User: A cysteine, the only one in its chain, sits in a loop at the binding site of a DUF3343 domain-containing protein from Oceanirhabdus.

This is the target: MDKIYLITFKNTHDAIKGESIANKKNVKVRVMPTPTKITKSCGISLEMNHENMLILKEEIKKEKMNINNIYLIKNGEYISSEIDNI

This is the starting 85-residue minibinder: DEASLIRKVRVLAARFEEVMGDEELREEMLEDFKNNLRELLTMFLEKRGVEPDRSRIDDIVRRIVEEVAENPSVNLEDIVREVLQ

Structure prediction before any mutation:
């Protein structure tokens, strides 16, 4: 089963810029409501599969994309993930 | 781009709709919803080279919130499109 990730953002500006970067890189993402149990994040998040997460990982490490947190979605749970472990 | 704005407004509205019946969360999530809407609308106008009018944005945000609270299945498109005018 392919792994699904959620990227959260501190504010709407960063979320929209992140979506724009994903589009420019032809990375398929879904714009999703941020789960209400995830606090201190804006209400817009991006969901993508593992392959697409790996592409965005490079943009995040280059500091071209500013994020709050990355979660692995497993069995309806959001598991905090460190970028270097992806 | 208009369709993208409307989609994001609906994402934010759907998030608030999920919790607006929860008395403990409602007030916090309402402020969160308003703040996210303000930022979204402001950024959209700035990208189009339009000076954001704070009073107008606040009015549109208030109207979206009222509509979501009263009629969740509702025609948000008309309110959102008003930003473009």

How do they meet?

Reply: All structures and outcomes here come from comparing predicted complexes, with nothing measured. The binder's first two helices face the target's Cys42, Gly43 and Ile44, a helix bearing Thr12, His13, Ile16 and Glu19, and a strand and loop running from Val31 to Thr39.

User: What does the binder mutation R54P do?

Reply: The prediction is essentially unchanged, so the starting design stays. Position 54 lies in the third helix, where neither arginine nor proline makes steady contact with the target.

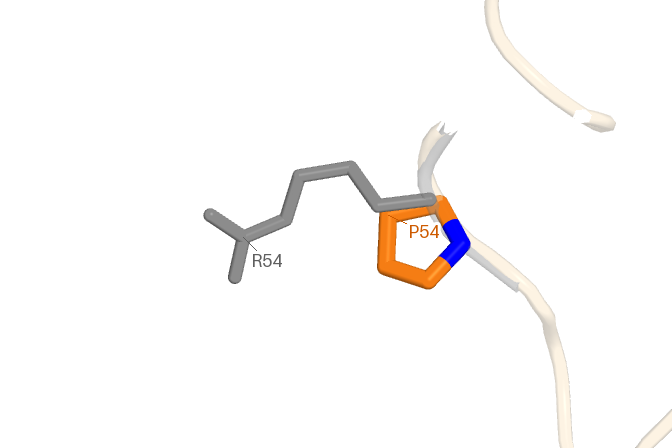
R54P is shown with no target residue close enough to draw; close-ups use gray for the old side chain, orange for the new and blue for the target. The close-ups each come from a single predicted structure, whose polar contacts are dashed; only those that persist from model to model count as bonds in the text.

User: What about L12M in the first helix with M29E in the second?

Reply: This candidate underperforms in silico and is dropped. The binder's Leu12 packs against the target's Gly43 and Ile44, whereas methionine keeps Ile44 but trades Gly43 for Thr12. Glu29 loses methionine's faint touch on the target's Thr36, and the binder's Glu39 shifts its hydrogen bonding from Thr12 to the His13 backbone. Either mutation could be responsible.

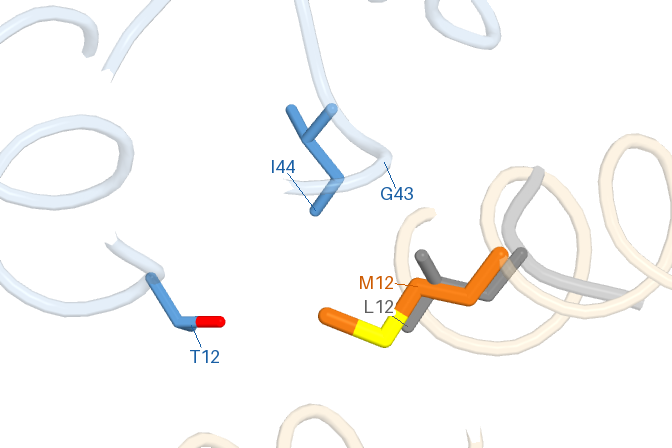
L12M is shown with the target's Thr12, Gly43 and Ile44.

User: And V11K with L12K, both in the first helix?

Reply: The pair is expected to be a far weaker binder and is discarded. Val11 rests on the target's Met32 and Pro33, and Leu12 on Gly43 and Ile44, but with lysines the binder cannot be placed reliably. Burying charges against this nonpolar surface is probably costly.

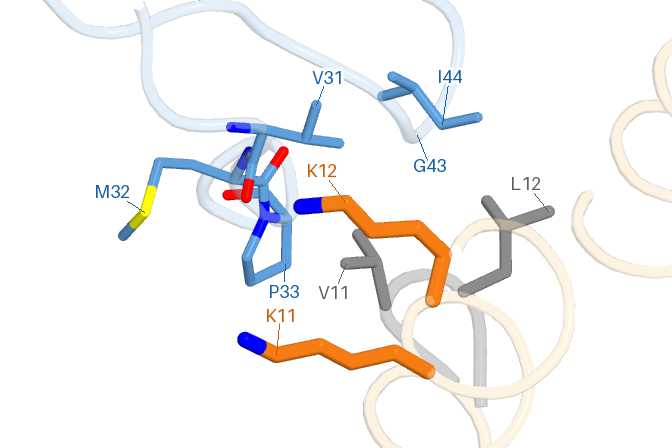
V11K and L12K are laid onto the earlier design's pose, with the target's Val31, Met32, Pro33, Gly43 and Ile44.

User: How does K8Y in the first helix fare with M43I in the second?

Reply: It comes out ahead in the prediction and becomes the best design so far. Lys8 packs against the target's Ile16 and Ile44 and forms a salt bridge with Glu19. Tyrosine keeps that packing, adds Val31 and hydrogen-bonds to Glu19, so a ring with a polar tip plausibly suits this mixed surface. The binder's Ile43 adds Thr12 to methionine's contacts with His13 and Ile16, while its Leu40 leaves Ile16. The credit cannot be divided between the mutations.

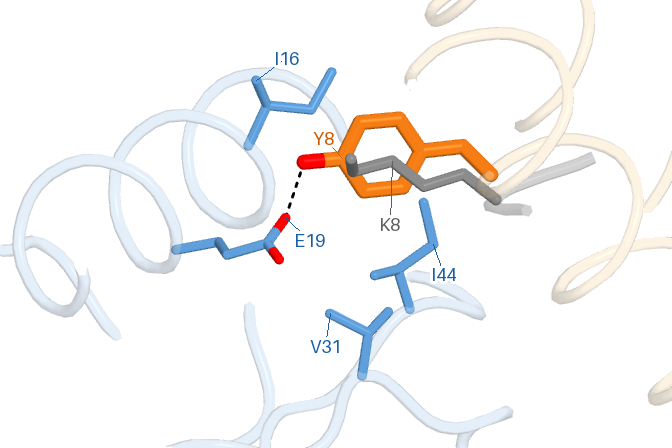
K8Y is shown with the target's Ile16, Glu19, Val31 and Ile44.

User: What happens with L12R?

Reply: It is computed to be strongly unfavorable, and leucine stays. Its packing on the target's Gly43 and Ile44 gives way to no dependable binding arrangement at all. Arginine is probably too long and too polar for this spot.

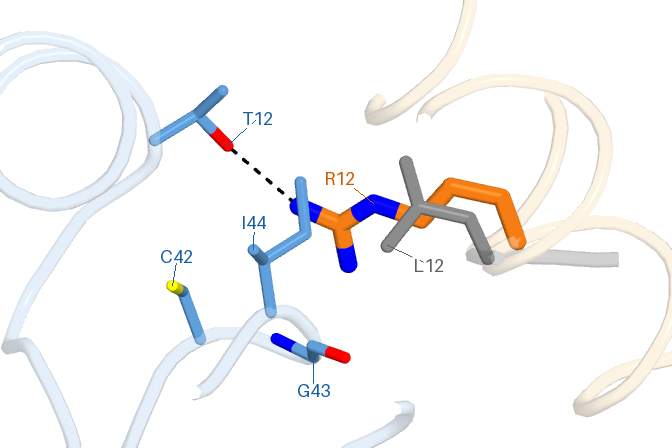
L12R is shown with the target's Thr12, Cys42, Gly43 and Ile44.

User: And E18D, farther along the first helix?

Reply: The candidate comes out level with the best design so far and is not kept. Neither the glutamate nor the shorter aspartate contacts the target consistently.

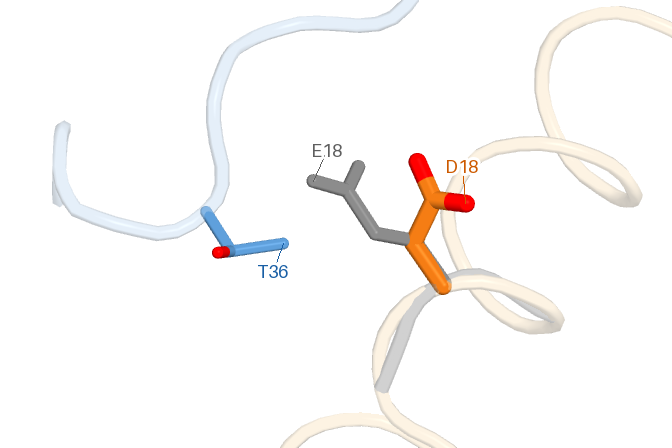
E18D is shown with the target's Thr36.

User: What about R7K and R15N, in the same helix?

Reply: Together they come out behind in the prediction, so both arginines remain. Lys7 preserves the salt bridge to the target's Glu19. Arg15 lies against Pro33, Thr34 and Gly43 and hydrogen-bonds to the Thr34 backbone. Asparagine keeps that bond and adds one to the Gly43 backbone, but packs on Pro33 and Cys42. Elsewhere, the binder's Val19 and Met29 leave Thr36, and its Leu25 and Met29 meet the target's Lys40. This candidate alone cannot separate the mutations.

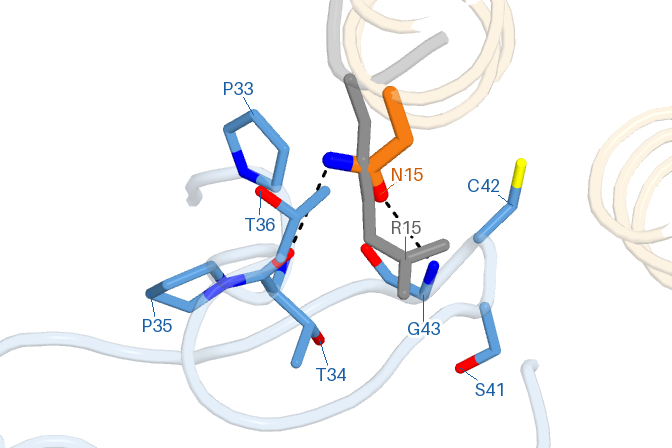
R15N is shown with the target's Pro33 to Thr36 and Ser41 to Gly43.

User: What does R7Q do?

Reply: Predicted binding is about the same, and Arg7 stays. Glutamine gives up the salt bridge to the target's Glu19 and leans on Val31. Either the bridge contributes little or the new packing makes up for it.

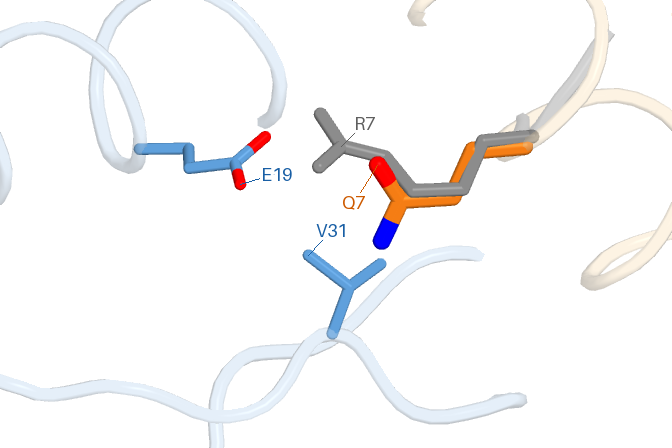
R7Q is shown with the target's Glu19 and Val31.

User: How about L12Y?

Reply: This candidate is predicted to bind much more weakly and is set aside. Tyrosine keeps leucine's contacts with the target's Gly43 and Ile44, adds Cys42 and hydrogen-bonds to Thr12. However, the binder's Arg15 stops packing on Thr34, and Met29 loses Thr36. The ring may crowd the interface, so added contacts need not mean a better fit.

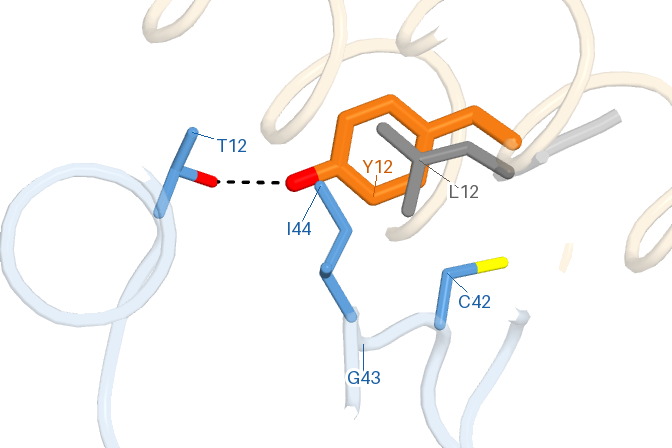
L12Y is shown with the target's Thr12, Cys42, Gly43 and Ile44.

User: And R15N by itself?

Reply: It underperforms in silico and is not carried forward. Asparagine again hydrogen-bonds to the target's Thr34 and Gly43 backbones, but exchanges arginine's packing on those residues for Cys42. The binder's Glu39 loses a hydrogen bond to Thr12, and its Ile43 leaves Ile16. The shorter side chain may shift how the binder sits, which could also account for the result with R7K.

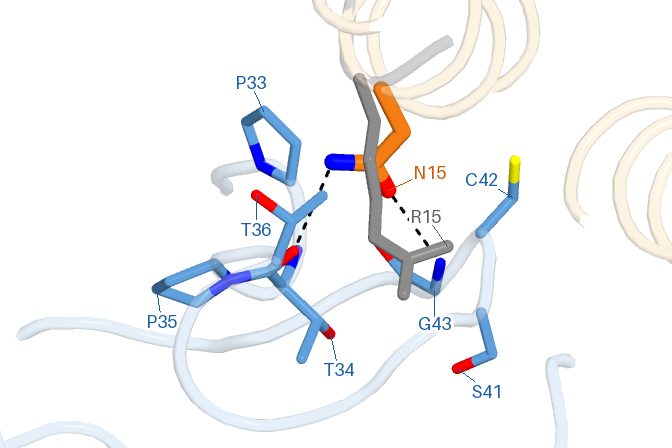
R15N is shown with the target's Pro33 to Thr36 and Ser41 to Gly43.

User: What about N36D in the second helix?

Reply: The mutation is computed to be favorable, giving a new best design so far. Aspartate retains asparagine's hydrogen bond to the target's Gly43 backbone and also packs against Thr12 and Cys42. A carboxylate is a good acceptor for a backbone NH, which may help. The binder's Arg15 gains a hydrogen bond to the Ile38 backbone, although Met29 loses Thr36 and Leu40 loses Thr12.

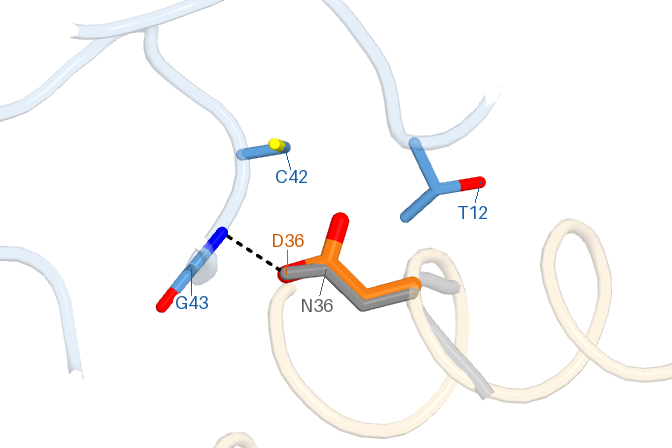
N36D is shown with the target's Thr12, Cys42 and Gly43.

User: How does R7E with D36A compare?

Reply: It is expected to be a weaker binder, so neither mutation is kept. Glu7 only grazes the target's Val31, and a like charge replaces the salt-bridge partner of Glu19. Ala36 merely brushes Thr12, losing the Cys42 packing and the Gly43 hydrogen bond, while the binder's Arg15 lets go of Ile38. Both mutations could contribute.

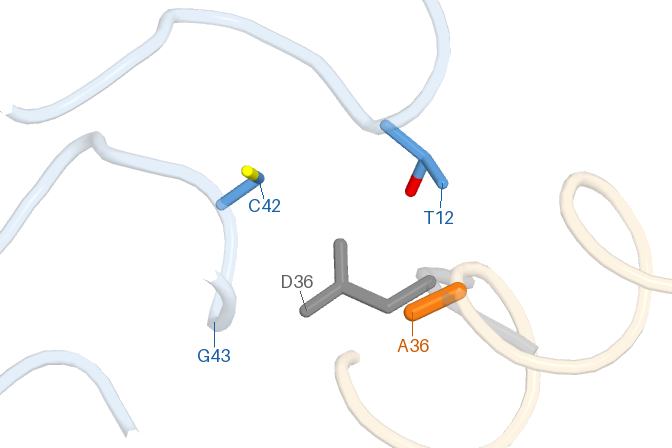
D36A is shown with the target's Thr12, Cys42 and Gly43.

User: And K47R, in the second helix?

Reply: It makes no clear difference in the prediction, and lysine stays. Both positively charged side chains just skim the target's Ile16. The binder's Ile43 loses its contact with Ile16, at no evident cost.

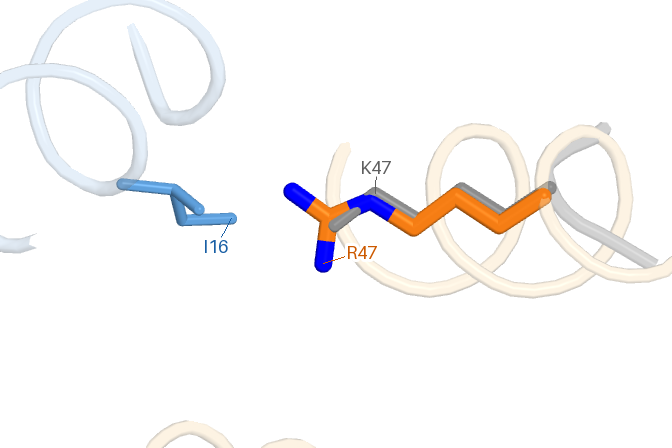
K47R is shown with the target's Ile16.

User: What does R15W do?

Reply: Binding is predicted to weaken, so arginine remains. Tryptophan keeps the packing on the target's Pro33, Thr34 and Gly43 and the Thr34 backbone bond, but loses the bond to Ile38. The binder's Ile43 also leaves Thr12. Arginine's combination of reach, flexibility and hydrogen-bond donors may suit this loop better than either tryptophan or asparagine.

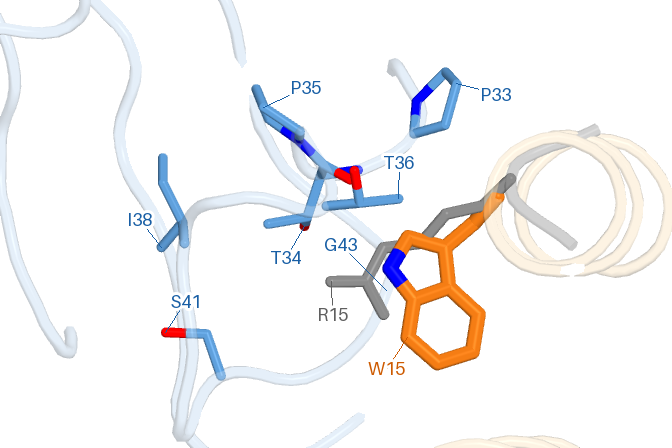
R15W is shown with the target's Pro33 to Thr36, Ile38, Ser41 and Gly43.

User: What about L12F with A14K, both in the first helix?

Reply: The pair comes out behind in the prediction and is dropped. Phenylalanine adds the target's Cys42 to leucine's contacts, and Lys14 packs on Pro33, which alanine hardly reaches. Meanwhile, the binder's Val11 loses Met32, and Asp36 stops packing on Thr12 and Cys42. Crowding by the ring would fit the tyrosine result, though the lysine may also matter.

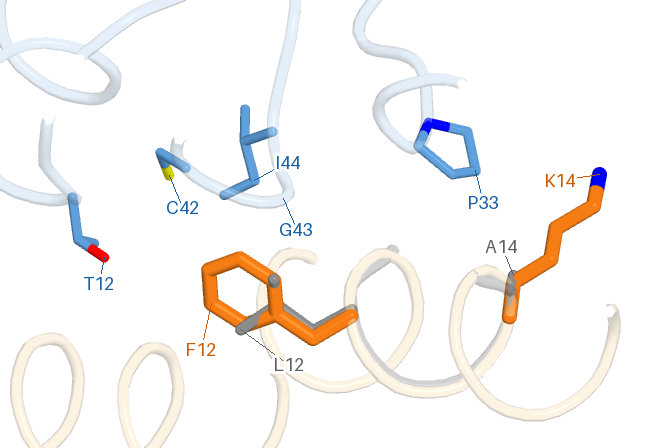
L12F and A14K are shown with the target's Thr12, Pro33, Cys42, Gly43 and Ile44.

User: And M29I in the second helix with P72R in a loop?

Reply: This candidate outperforms the best design so far in silico, and both mutations are kept. Ile29, like methionine, only brushes the target's Thr36, and neither proline nor arginine at position 72 makes steady contact. The contacts do not explain the gain.

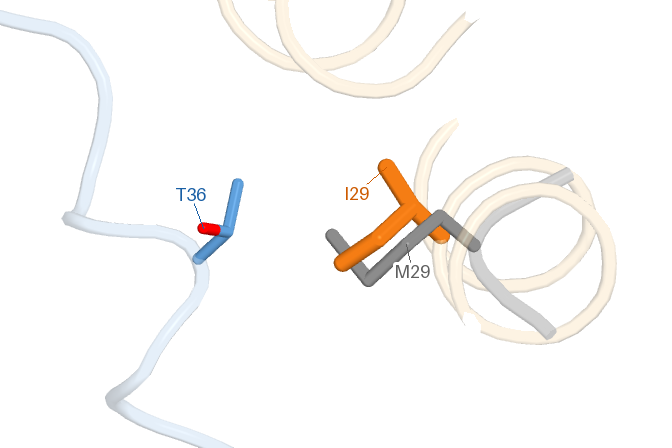
M29I is shown with the target's Thr36.

User: Which design is best overall?

Reply: The one carrying K8Y, M29I, N36D, M43I and P72R. It is predicted to bind far more tightly than the starting design, with a confidently modelled interface.

Its sequence is: DEASLIRYVRVLAARFEEVMGDEELREEILEDFKNDLRELLTIFLEKRGVEPDRSRIDDIVRRIVEEVAENRSVNLEDIVREVLQ

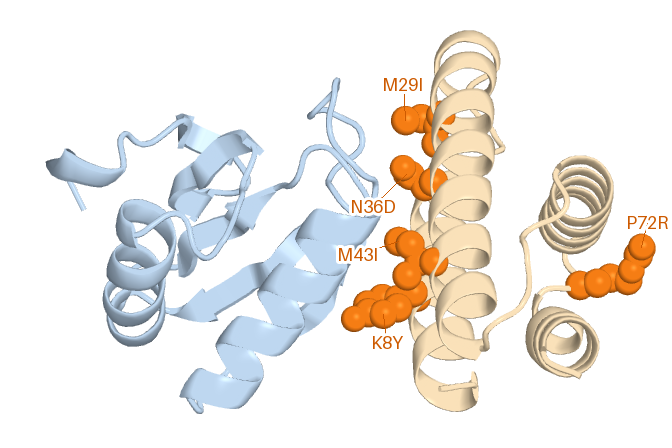
The final complex is shown with the target pale blue, the binder pale orange and side chains that differ from the start as orange spheres.

User: What does this target want from a binder?

Reply: The predictions favor a compact nonpolar center, with the binder's Val11 against the target's Val31 to Pro33 and Ile44, and Leu12 against Gly43 and Ile44. Beside it, they favor Tyr8, covering Ile16 and Ile44 while hydrogen-bonding to Glu19, and Ile43 against His13, though these are tested only as a pair.

Around that center, they favor side chains that hydrogen-bond to the target's backbone: Arg15 to Thr34 and Ile38, and Asp36 to Gly43. The binder's Glu39 bonds to Thr12 and its Val19 rests on Thr36, but neither is varied. Position 7 accepts arginine or glutamine.

The predictions argue against charged or bulky aromatic side chains at position 12 and against asparagine or tryptophan at 15. Less certainly, since each comes with another mutation, they disfavor glutamate at 7, lysine at 11 and alanine at 36.